# Mutating an antibody Fv against a DUF6894 family protein

The target was a DUF6894 family protein, or possibly one domain of it, from an unclassified Methylobacterium. The site comprised β-strands, their connecting loops and one face of a helix.

Target sequence: MQRFYFDLADGVTTIRDEEGVEAANPDEALEAAEAVIQETRANGELAQLGDGWTLCIRADTETVLAILPVE

Starting Fv: VH: QVQLVQSGAEVKKPGSSVKVSCKASGGTDNNAATSWVRQAPGQGLEWMGGIIPEYDFTNYAQKFQGRVTITADESTSTAYMELSSLRSEDTAVYYCARFILRYGSSPISTKQDEYIWGQGTTVTVSS VL: QSALTQPASVSASPGQSITISCTGTSSDVGKFFLFSWYQQHPGKAPKLLIFDVSNRPSGVSHRFSGSKSGNTASLTISGLQAEDEADYYCSSLAYRIALVFGTGTKVTVL

A model of the two together, with the target as the first chain:
Amino acid sequence: MQRFYFDLADGVTTIRDEEGVEAANPDEALEAAEAVIQETRANGELAQLGDGWTLCIRADTETVLAILPVE
Amino acid sequence: QVQLVQSGAEVKKPGSSVKVSCKASGGTDNNAATSWVRQAPGQGLEWMGGIIPEYDFTNYAQKFQGRVTITADESTSTAYMELSSLRSEDTAVYYCARFILRYGSSPISTKQDEYIWGQGTTVTVSS
Amino acid sequence: QSALTQPASVSASPGQSITISCTGTSSDVGKFFLFSWYQQHPGKAPKLLIFDVSNRPSGVSHRFSGSKSGNTASLTISGLQAEDEADYYCSSLAYRIALVFGTGTKVTVL
């Protein structure tokens, strides 16, 4: 099991995930992130952020594994 | 400074496979992410896929999904790209290239020494 | 098809300035990050000119500069010289760390 972090960024502002999520591998972390994005978008929480936000998946402090649109 | 050295040119028949190697040396991070990019004669650059060896994480361009396999051997600091079911349209120069995304206090960024290219490997597919 | 469009060719005389555009499609607004520019002479690997939109690597002439507005990145070559005759590619990082290259621009020095 590894710990992965899901940060939100729009190019100016970064909201860092300090807690993270445990997953067996990067592909599981990506699937979890995609599910969270869809769920959070559906309940309207991300609509308050506006356009241009992305979710950044990292495995430690600095290395980025993936970037997902939040729309 | 990191250097990327690729295996030599290959001539292949249609229907066969080719495996190109890319060895990193001379740096402190010889197992960082590796991308594979090809360029057919007279054409532009085309990304095929990449690997981050530390996390055993691969990503393939949709066009090559099912035909390309990208792997790495961390003990030799060598990445590999294997392309199967070769056709004449696969005749190209194949480059390995390094791209490392970093995340600091602000948006995702890169550094100039994280854009390193191998010398290219010419693969010719002909009957 | 490429999501980053460049002009096919640009030409100018020595000493002039040129600008090469690199435009993403409007349907993908906000999907392109970390624009970079490469110079490629025949038979050689691409050489990095600009990274992160406007940063010039050490060893690259100050005649090369980059900028971005919306989904369009631009490379400007000032004081055009004969050795600048080459192909130029933009690139950007797309989602899931997929790399996208522009269609390429052939620069001719008259």

All structures and binding outcomes were predicted rather than measured. Numbering is sequential along each chain. Binder residues are labelled heavy or light, and all others belong to the target. Each step began from the running best, and only improvements were carried forward.

## Heavy Phe57→Ile/Ser105→Thr

Heavy Phe57→Ile/Ser105→Thr lowered predicted affinity relative to the starting Fv. In CDR-H2, heavy Phe57 had rested against target Pro26 and Leu30, whereas heavy Ser105 in CDR-H3 had no stable partner. The mutant could not be placed reliably, leaving the cause unresolved.

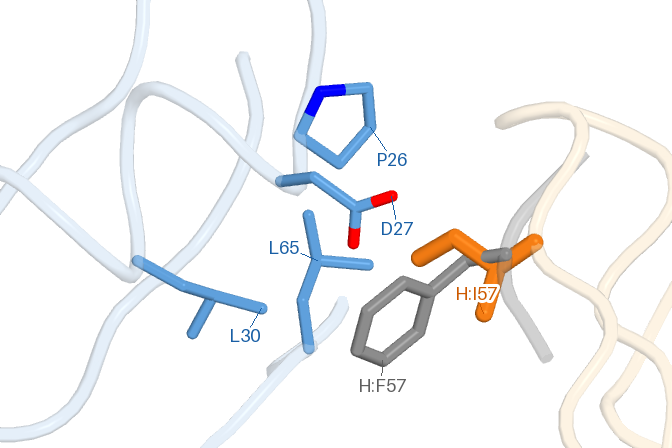
Heavy Phe57→Ile (old side chain gray, new orange) with target Pro26, Asp27, Leu30 and Leu65 (blue). Only one of the repeated predictions is pictured each time, with dashes for its possible hydrogen bonds; the discussion ignores those that don't recur across predictions.

## Heavy Tyr103→Ile/Lys111→Arg

With heavy Tyr103→Ile/Lys111→Arg in CDR-H3, modelled binding improved, and both mutations were kept. Heavy Ile103 preserved the tyrosine's backbone hydrogen bond to target Glu62 and its contact with Asp7, but exchanged Arg58 for Thr14, Cys56 and Val64. An aliphatic side chain may suit that less polar patch. Heavy Arg111 made no persistent contact, although its contribution was not isolated.

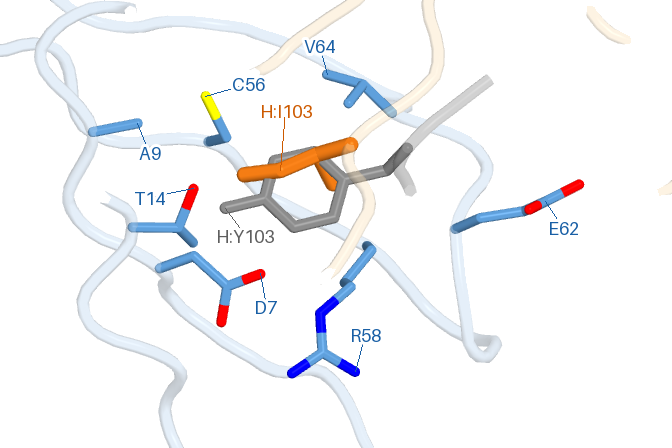
Heavy Tyr103→Ile with target Asp7, Thr14, Cys56, Arg58, Glu62 and Val64.

## Heavy Ile100→Arg/Ser105→Asp and light Gly30→Arg

Taken together, heavy Ile100→Arg/Ser105→Asp and light Gly30→Arg appeared binding-neutral in the prediction. Both arginines replaced unengaged residues: heavy Arg100 formed a salt bridge with target Glu62 and a hydrogen bond to Thr63, while light Arg30 in CDR-L1 reached Pro69 and Glu71. Heavy Asp105 only grazed Thr14. Losses elsewhere, including the backbone bond from light Arg96 to Ile67, may have offset these additions.

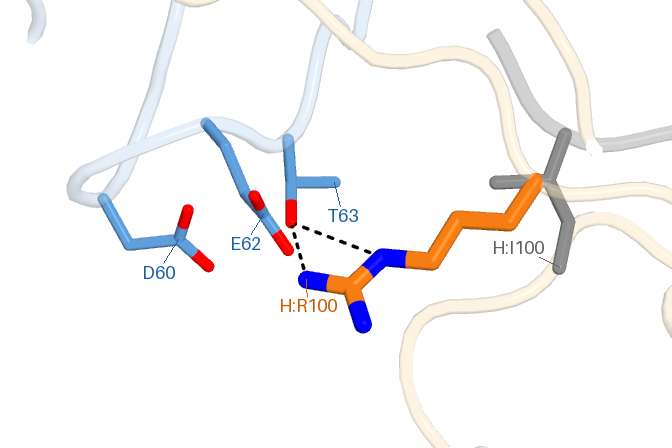
Heavy Ile100→Arg with target Asp60, Glu62 and Thr63.

## Heavy Ile100→Arg/Arg102→Ile/Pro107→Gly

Here heavy Ile100→Arg/Arg102→Ile/Pro107→Gly raised predicted binding and was carried forward. The salt bridge to target Glu62 passed from heavy Arg102 to heavy Arg100, which also bonded to Thr63, while heavy Ile102 lay against Glu62. Heavy Gly107 traded the proline's Val12 contact for a backbone hydrogen bond to Thr14, possibly through added flexibility. No single mutation could be credited.

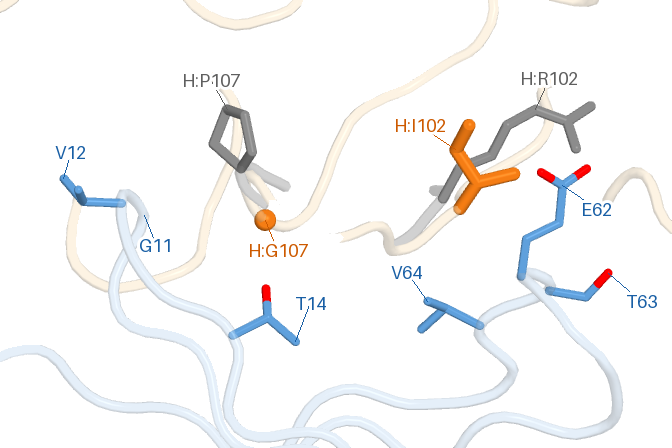
Heavy Arg102→Ile/Pro107→Gly with target Val12, Thr14, Glu62 and Thr63.

## Heavy Ile103→Pro and light Arg96→Pro/Ile97→Tyr

Compared with the running best, the binder carrying heavy Ile103→Pro and light Arg96→Pro/Ile97→Tyr showed a large loss of predicted affinity. No dependable complex emerged. Heavy Ile103 and light Arg96 (CDR-L3) had made backbone hydrogen bonds with target Glu62 and Ile67, respectively, and light Ile97 had touched Leu65. Proline lacks an amide hydrogen and restricts the backbone, so it may have disrupted this pairing.

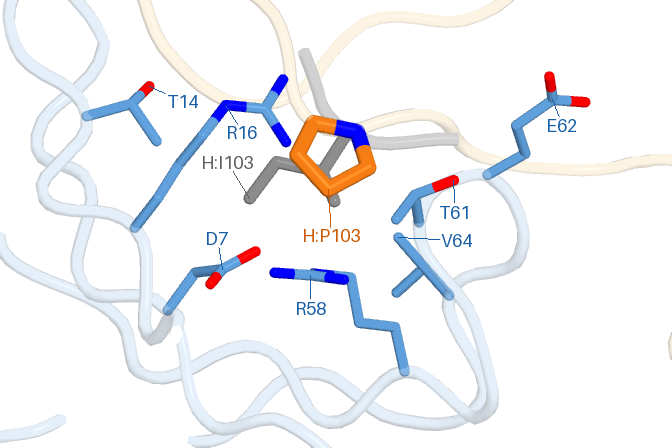
Heavy Ile103→Pro with target Asp7, Thr14, Arg58, Glu62 and Val64.

## Heavy Tyr55→Ile/Ile103→Gly/Gly104→Val

Heavy Tyr55→Ile/Ile103→Gly/Gly104→Val made the Fv a much poorer predicted binder. In CDR-H2, heavy Ile55 retained target Leu65 but lost the tyrosine's Ala59 contact and Asp60 hydrogen bond. Heavy Gly103 kept its Glu62 backbone bond but surrendered all side-chain packing, and the backbone bond of heavy residue 104 moved from Thr14 to Arg16. Salt bridges to Glu62 also disappeared, so several losses probably combined.

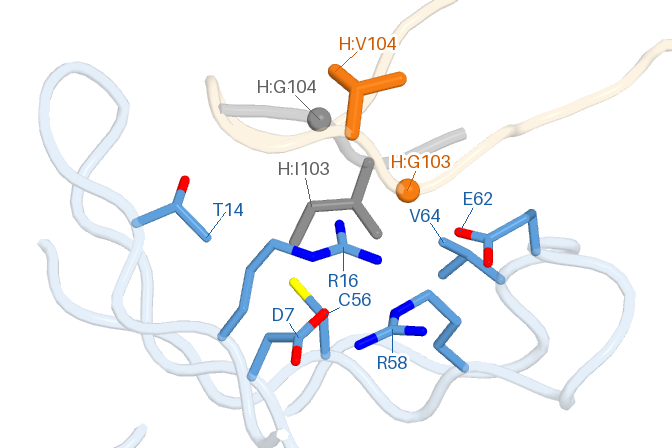
Heavy Ile103→Gly/Gly104→Val with target Thr14, Arg16, Cys56 and Glu62.

## Heavy Ile102→Leu/Ser105→Phe and light Ile97→Val

For heavy Ile102→Leu/Ser105→Phe with light Ile97→Val, computed affinity fell below that of the running best. Heavy Leu102 still met target Glu62, and light residue 97 shifted from Leu65 to Ala66. Heavy Phe105 lost the serine's backbone hydrogen bond to Thr14 and merely brushed that loop, suggesting that the ring found no compensating pocket.

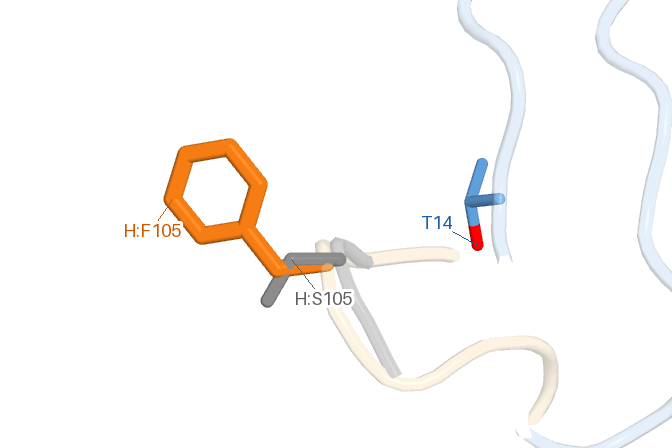
Heavy Ser105→Phe with target Thr14.

## Heavy Ile102→Leu and light Tyr95→Phe/Arg96→Trp

With heavy Ile102→Leu and light Tyr95→Phe/Arg96→Trp in place, the target was engaged less well in the model. The mutated residues kept their partners, which explained little: Glu62 for heavy Leu102, Leu68 and Pro69 for light Phe95, and Leu30 and Ile67 for light Trp96. As in the previous step, which shared heavy Leu102, heavy Ile103 left Arg58 and heavy Arg111 lost a Glu62 salt bridge, tentatively implicating the leucine.

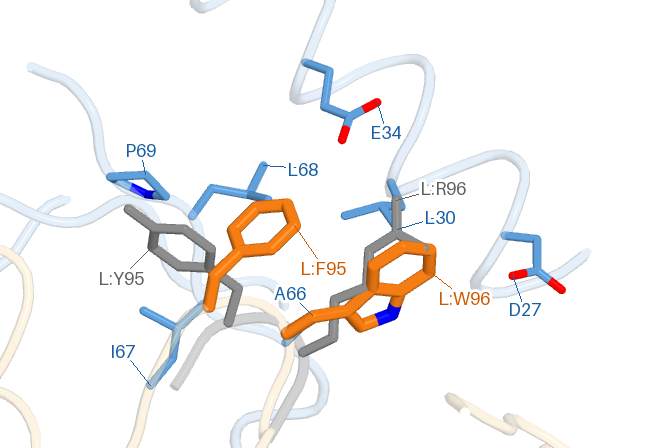
Light Tyr95→Phe/Arg96→Trp with target Leu30, Ile67, Leu68 and Pro69.

## Heavy Ile108→Pro

Taken on its own, heavy Ile108→Pro appeared to favor predicted binding, and it was retained. The proline kept target Cys56 and added Ile67, while heavy Ser105 and Ser106 gained backbone pairing with target Thr14 and Gly11, respectively. Its ring may have both covered the nonpolar surface and steadied CDR-H3, outweighing the loss of the light Arg96 backbone bond to Ile67.

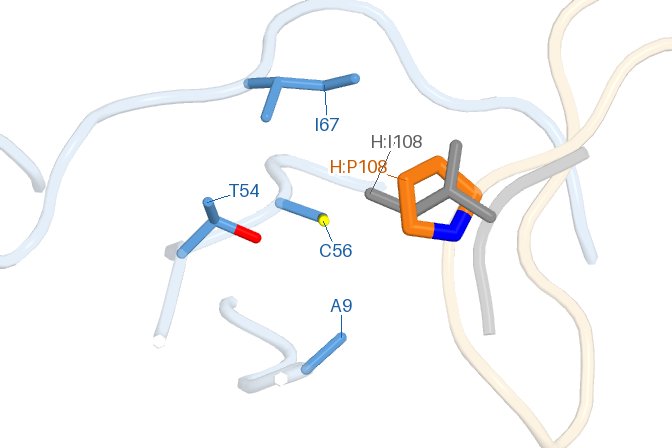
Heavy Ile108→Pro with target Ala9, Thr54, Cys56 and Ile67.

## Light Lys31→Arg/Phe33→Gly

Light Lys31→Arg/Phe33→Gly kept modelled binding steady. In CDR-L1, light Arg31 maintained contact with target Pro69 and added a salt bridge to Glu71. Light Gly33 lost Thr54, but light Phe32 took up contacts with Thr54, Ile67 and Pro69, perhaps standing in for the missing ring.

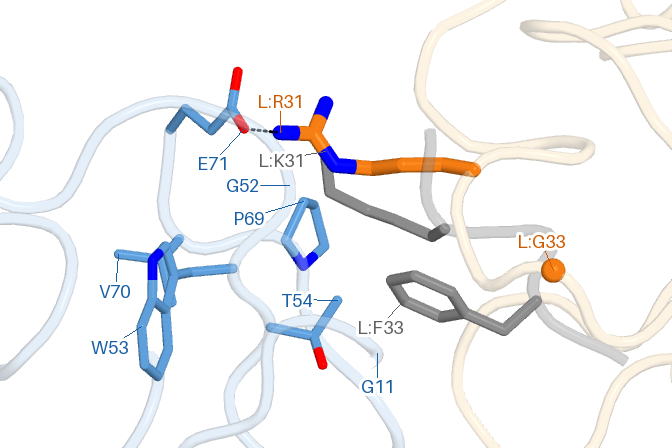
Light Lys31→Arg/Phe33→Gly with target Thr54, Pro69 and Glu71.

## Heavy Ile103→Phe and light Arg96→Tyr

The binder carrying heavy Ile103→Phe and light Arg96→Tyr showed essentially no change in predicted affinity. Heavy Phe103 still covered target Thr14 and Cys56 and paired with Glu62, although neighboring backbone bonds to Thr14 were lost. Light Tyr96 stayed on Leu30, replacing an Asp27 salt bridge with a Glu34 hydrogen bond and Leu68 contact. These exchanges apparently balanced.

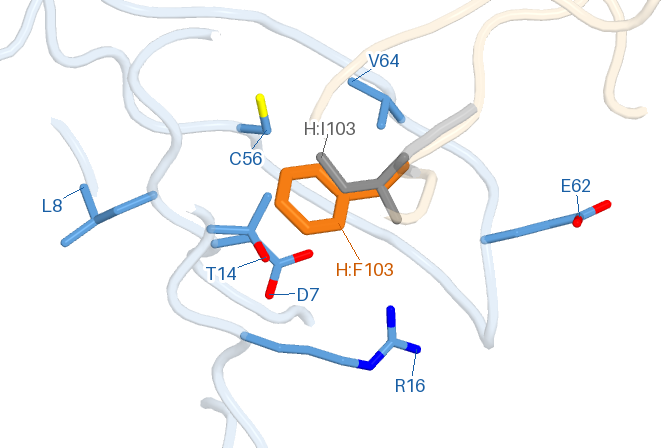
Heavy Ile103→Phe with target Asp7, Thr14, Cys56 and Glu62.

## Heavy Ser105→Asp and light Phe33→Leu/Ile97→Gly

Relative to the running best, heavy Ser105→Asp and light Phe33→Leu/Ile97→Gly gave a roughly equivalent predicted binder. Heavy Asp105 preserved the bonds to target Thr14, which ran through the backbone, and light Leu33 still reached Thr54. Light Ile97 had only skimmed Leu65, so removing its side chain probably cost little.

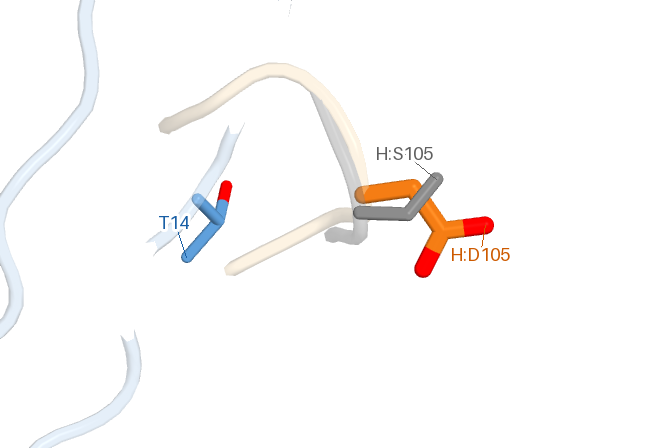
Heavy Ser105→Asp with target Thr14.

## Heavy Tyr55→Gln/Ser106→Trp

After heavy Tyr55→Gln/Ser106→Trp, computed affinity was sharply lowered. Heavy Gln55 stayed against target Ala59 and Leu65 but hydrogen-bonded to Gln2 instead of Asp60. Heavy Trp106 lost the serine's backbone pairing with Gly11 and Val12, perhaps because the indole was too bulky for a close approach. Either change could have dominated.

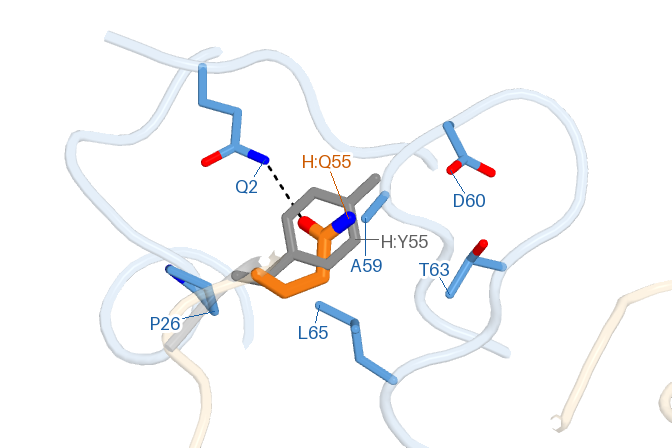
Heavy Tyr55→Gln with target Gln2, Ala59, Asp60 and Leu65.

## Light Gly30→Arg

With light Gly30→Arg alone, the target was predicted to be engaged about as well as by the running best. Unlike glycine, the arginine reached target Pro69 and formed a salt bridge with Glu71. Such a peripheral ion pair may barely repay the cost of shedding water.

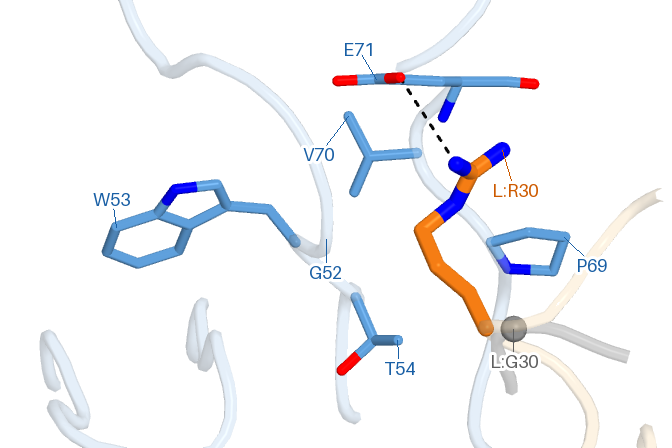
Light Gly30→Arg with target Pro69, Val70 and Glu71.

## Heavy Leu101→Gly/Gly107→Arg

As a pair, heavy Leu101→Gly/Gly107→Arg appeared to strongly disfavor modelled binding. Heavy Leu101 had paired with the backbone of target Val64 and nestled against Val64 and Ile67, while heavy Gly107 had bonded to Thr14. Losing a hydrophobic anchor or crowding the loop could account for the result, but the mutant's placement was too uncertain to tell.

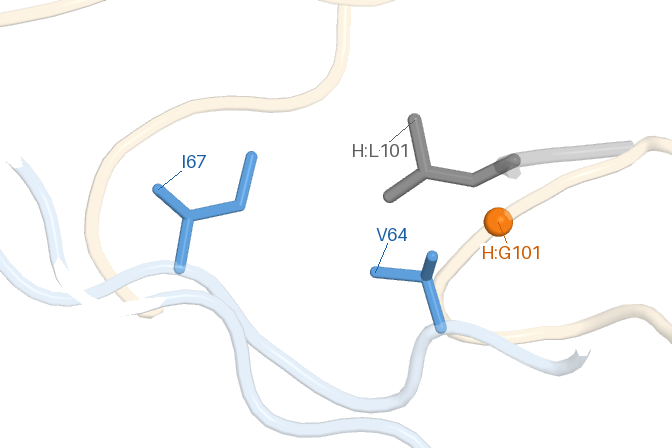
Heavy Leu101→Gly with target Val64 and Ile67.

## Heavy Asn31→Ser/Ser105→Gly

Here heavy Asn31→Ser/Ser105→Gly left predicted binding about level. Heavy residue 31, in CDR-H1, remained at the fringe of target Asp60 and Thr63. Heavy Gly105 kept the backbone bonds to Thr14, and heavy Ser106 released Gly11 and Val12 without evident net cost.

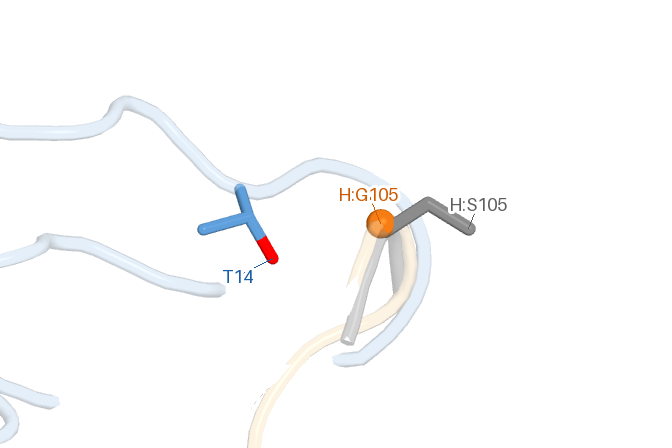
Heavy Ser105→Gly with target Thr14.

## Heavy Asn31→Thr/Phe57→Leu and light Ile97→Met

The Fv carrying heavy Asn31→Thr/Phe57→Leu and light Ile97→Met showed no appreciable change in computed affinity. Heavy Leu57 covered target Pro26 and Leu65 as phenylalanine had, suggesting that aromaticity was dispensable there. Heavy Thr31 stayed marginal, and light Met97 made fuller contact with Leu65.

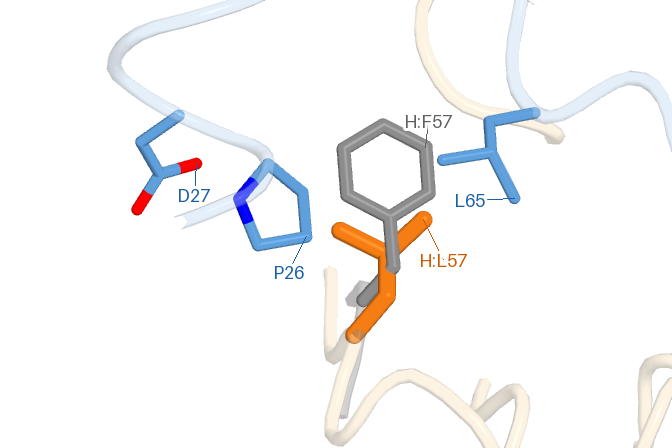
Heavy Phe57→Leu with target Pro26, Asp27 and Leu65.

## Heavy Gly104→Thr and light Gly30→Arg

Heavy Gly104→Thr and light Gly30→Arg made the Fv a better predicted binder, and both were kept. Heavy Thr104 retained the backbone bond to target Thr14, while light Arg30 only grazed Pro69, so the contacts did not explain the gain. Because the arginine alone had been neutral, the threonine or the combination was probably responsible.

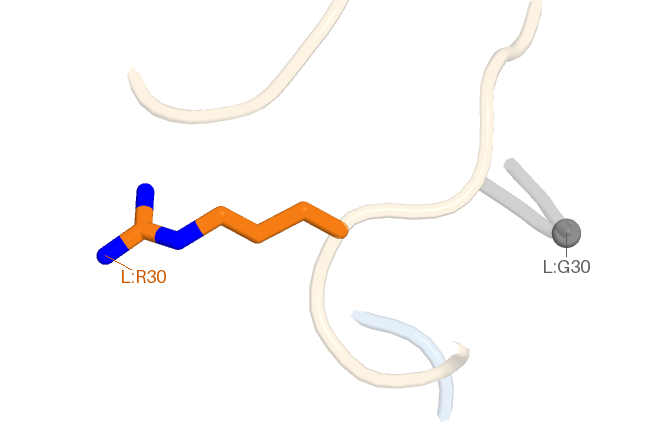
Light Gly30→Arg, with the previous binder superimposed on the new pose and no target residue near enough to draw.

## The resulting Fv and the target's preferences

The best design combined heavy Ile100→Arg/Arg102→Ile/Tyr103→Ile/Gly104→Thr/Pro107→Gly/Ile108→Pro/Lys111→Arg with light Gly30→Arg. It was predicted to bind far better than the starting Fv, through a confidently modelled interface.

Final Fv: VH: QVQLVQSGAEVKKPGSSVKVSCKASGGTDNNAATSWVRQAPGQGLEWMGGIIPEYDFTNYAQKFQGRVTITADESTSTAYMELSSLRSEDTAVYYCARFRLIITSSGPSTRQDEYIWGQGTTVTVSS VL: QSALTQPASVSASPGQSITISCTGTSSDVRKFFLFSWYQQHPGKAPKLLIFDVSNRPSGVSHRFSGSKSGNTASLTISGLQAEDEADYYCSSLAYRIALVFGTGTKVTVL

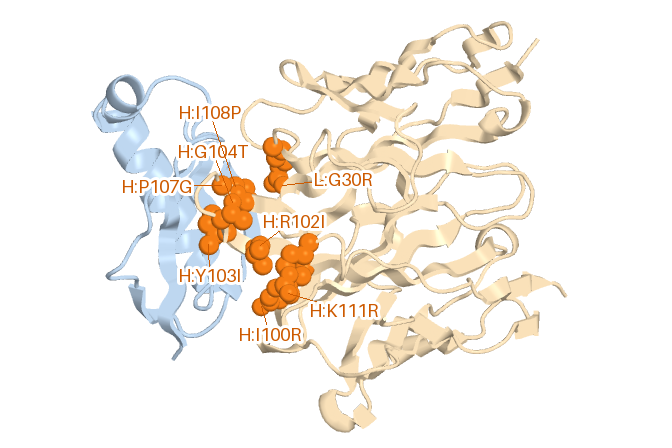
The final complex, with the target pale blue, the binder pale orange and side chains differing from the start as orange spheres.

The predictions favored an interface carried by CDR-H3, its backbone paired with target Glu62 and Val64 and with the Gly11–Thr14 loop. The preferred combination placed heavy Arg100 and Ile102 beside target Glu62, leucine at heavy 101, a substantial hydrophobe (isoleucine or phenylalanine) at heavy 103 and threonine at heavy 104. Small residues at heavy 105–107 led into heavy Pro108, over target Cys56 and Ile67.

Around this core, the models favored heavy Tyr55, which both covered target Leu65 and bonded to Asp60, and phenylalanine or leucine at heavy 57. Light Tyr95 and Arg96 offered packing and polar groups to the acidic target helix. Variants with glycine at heavy 101 or 103, proline at heavy 103 and light 96, bulky residues at heavy 105–107 or a replacement for heavy Tyr55 fared poorly. Although these changes were only tested in combinations, the predictions argued for avoiding them, and for expecting little from a salt bridge to target Glu71 alone.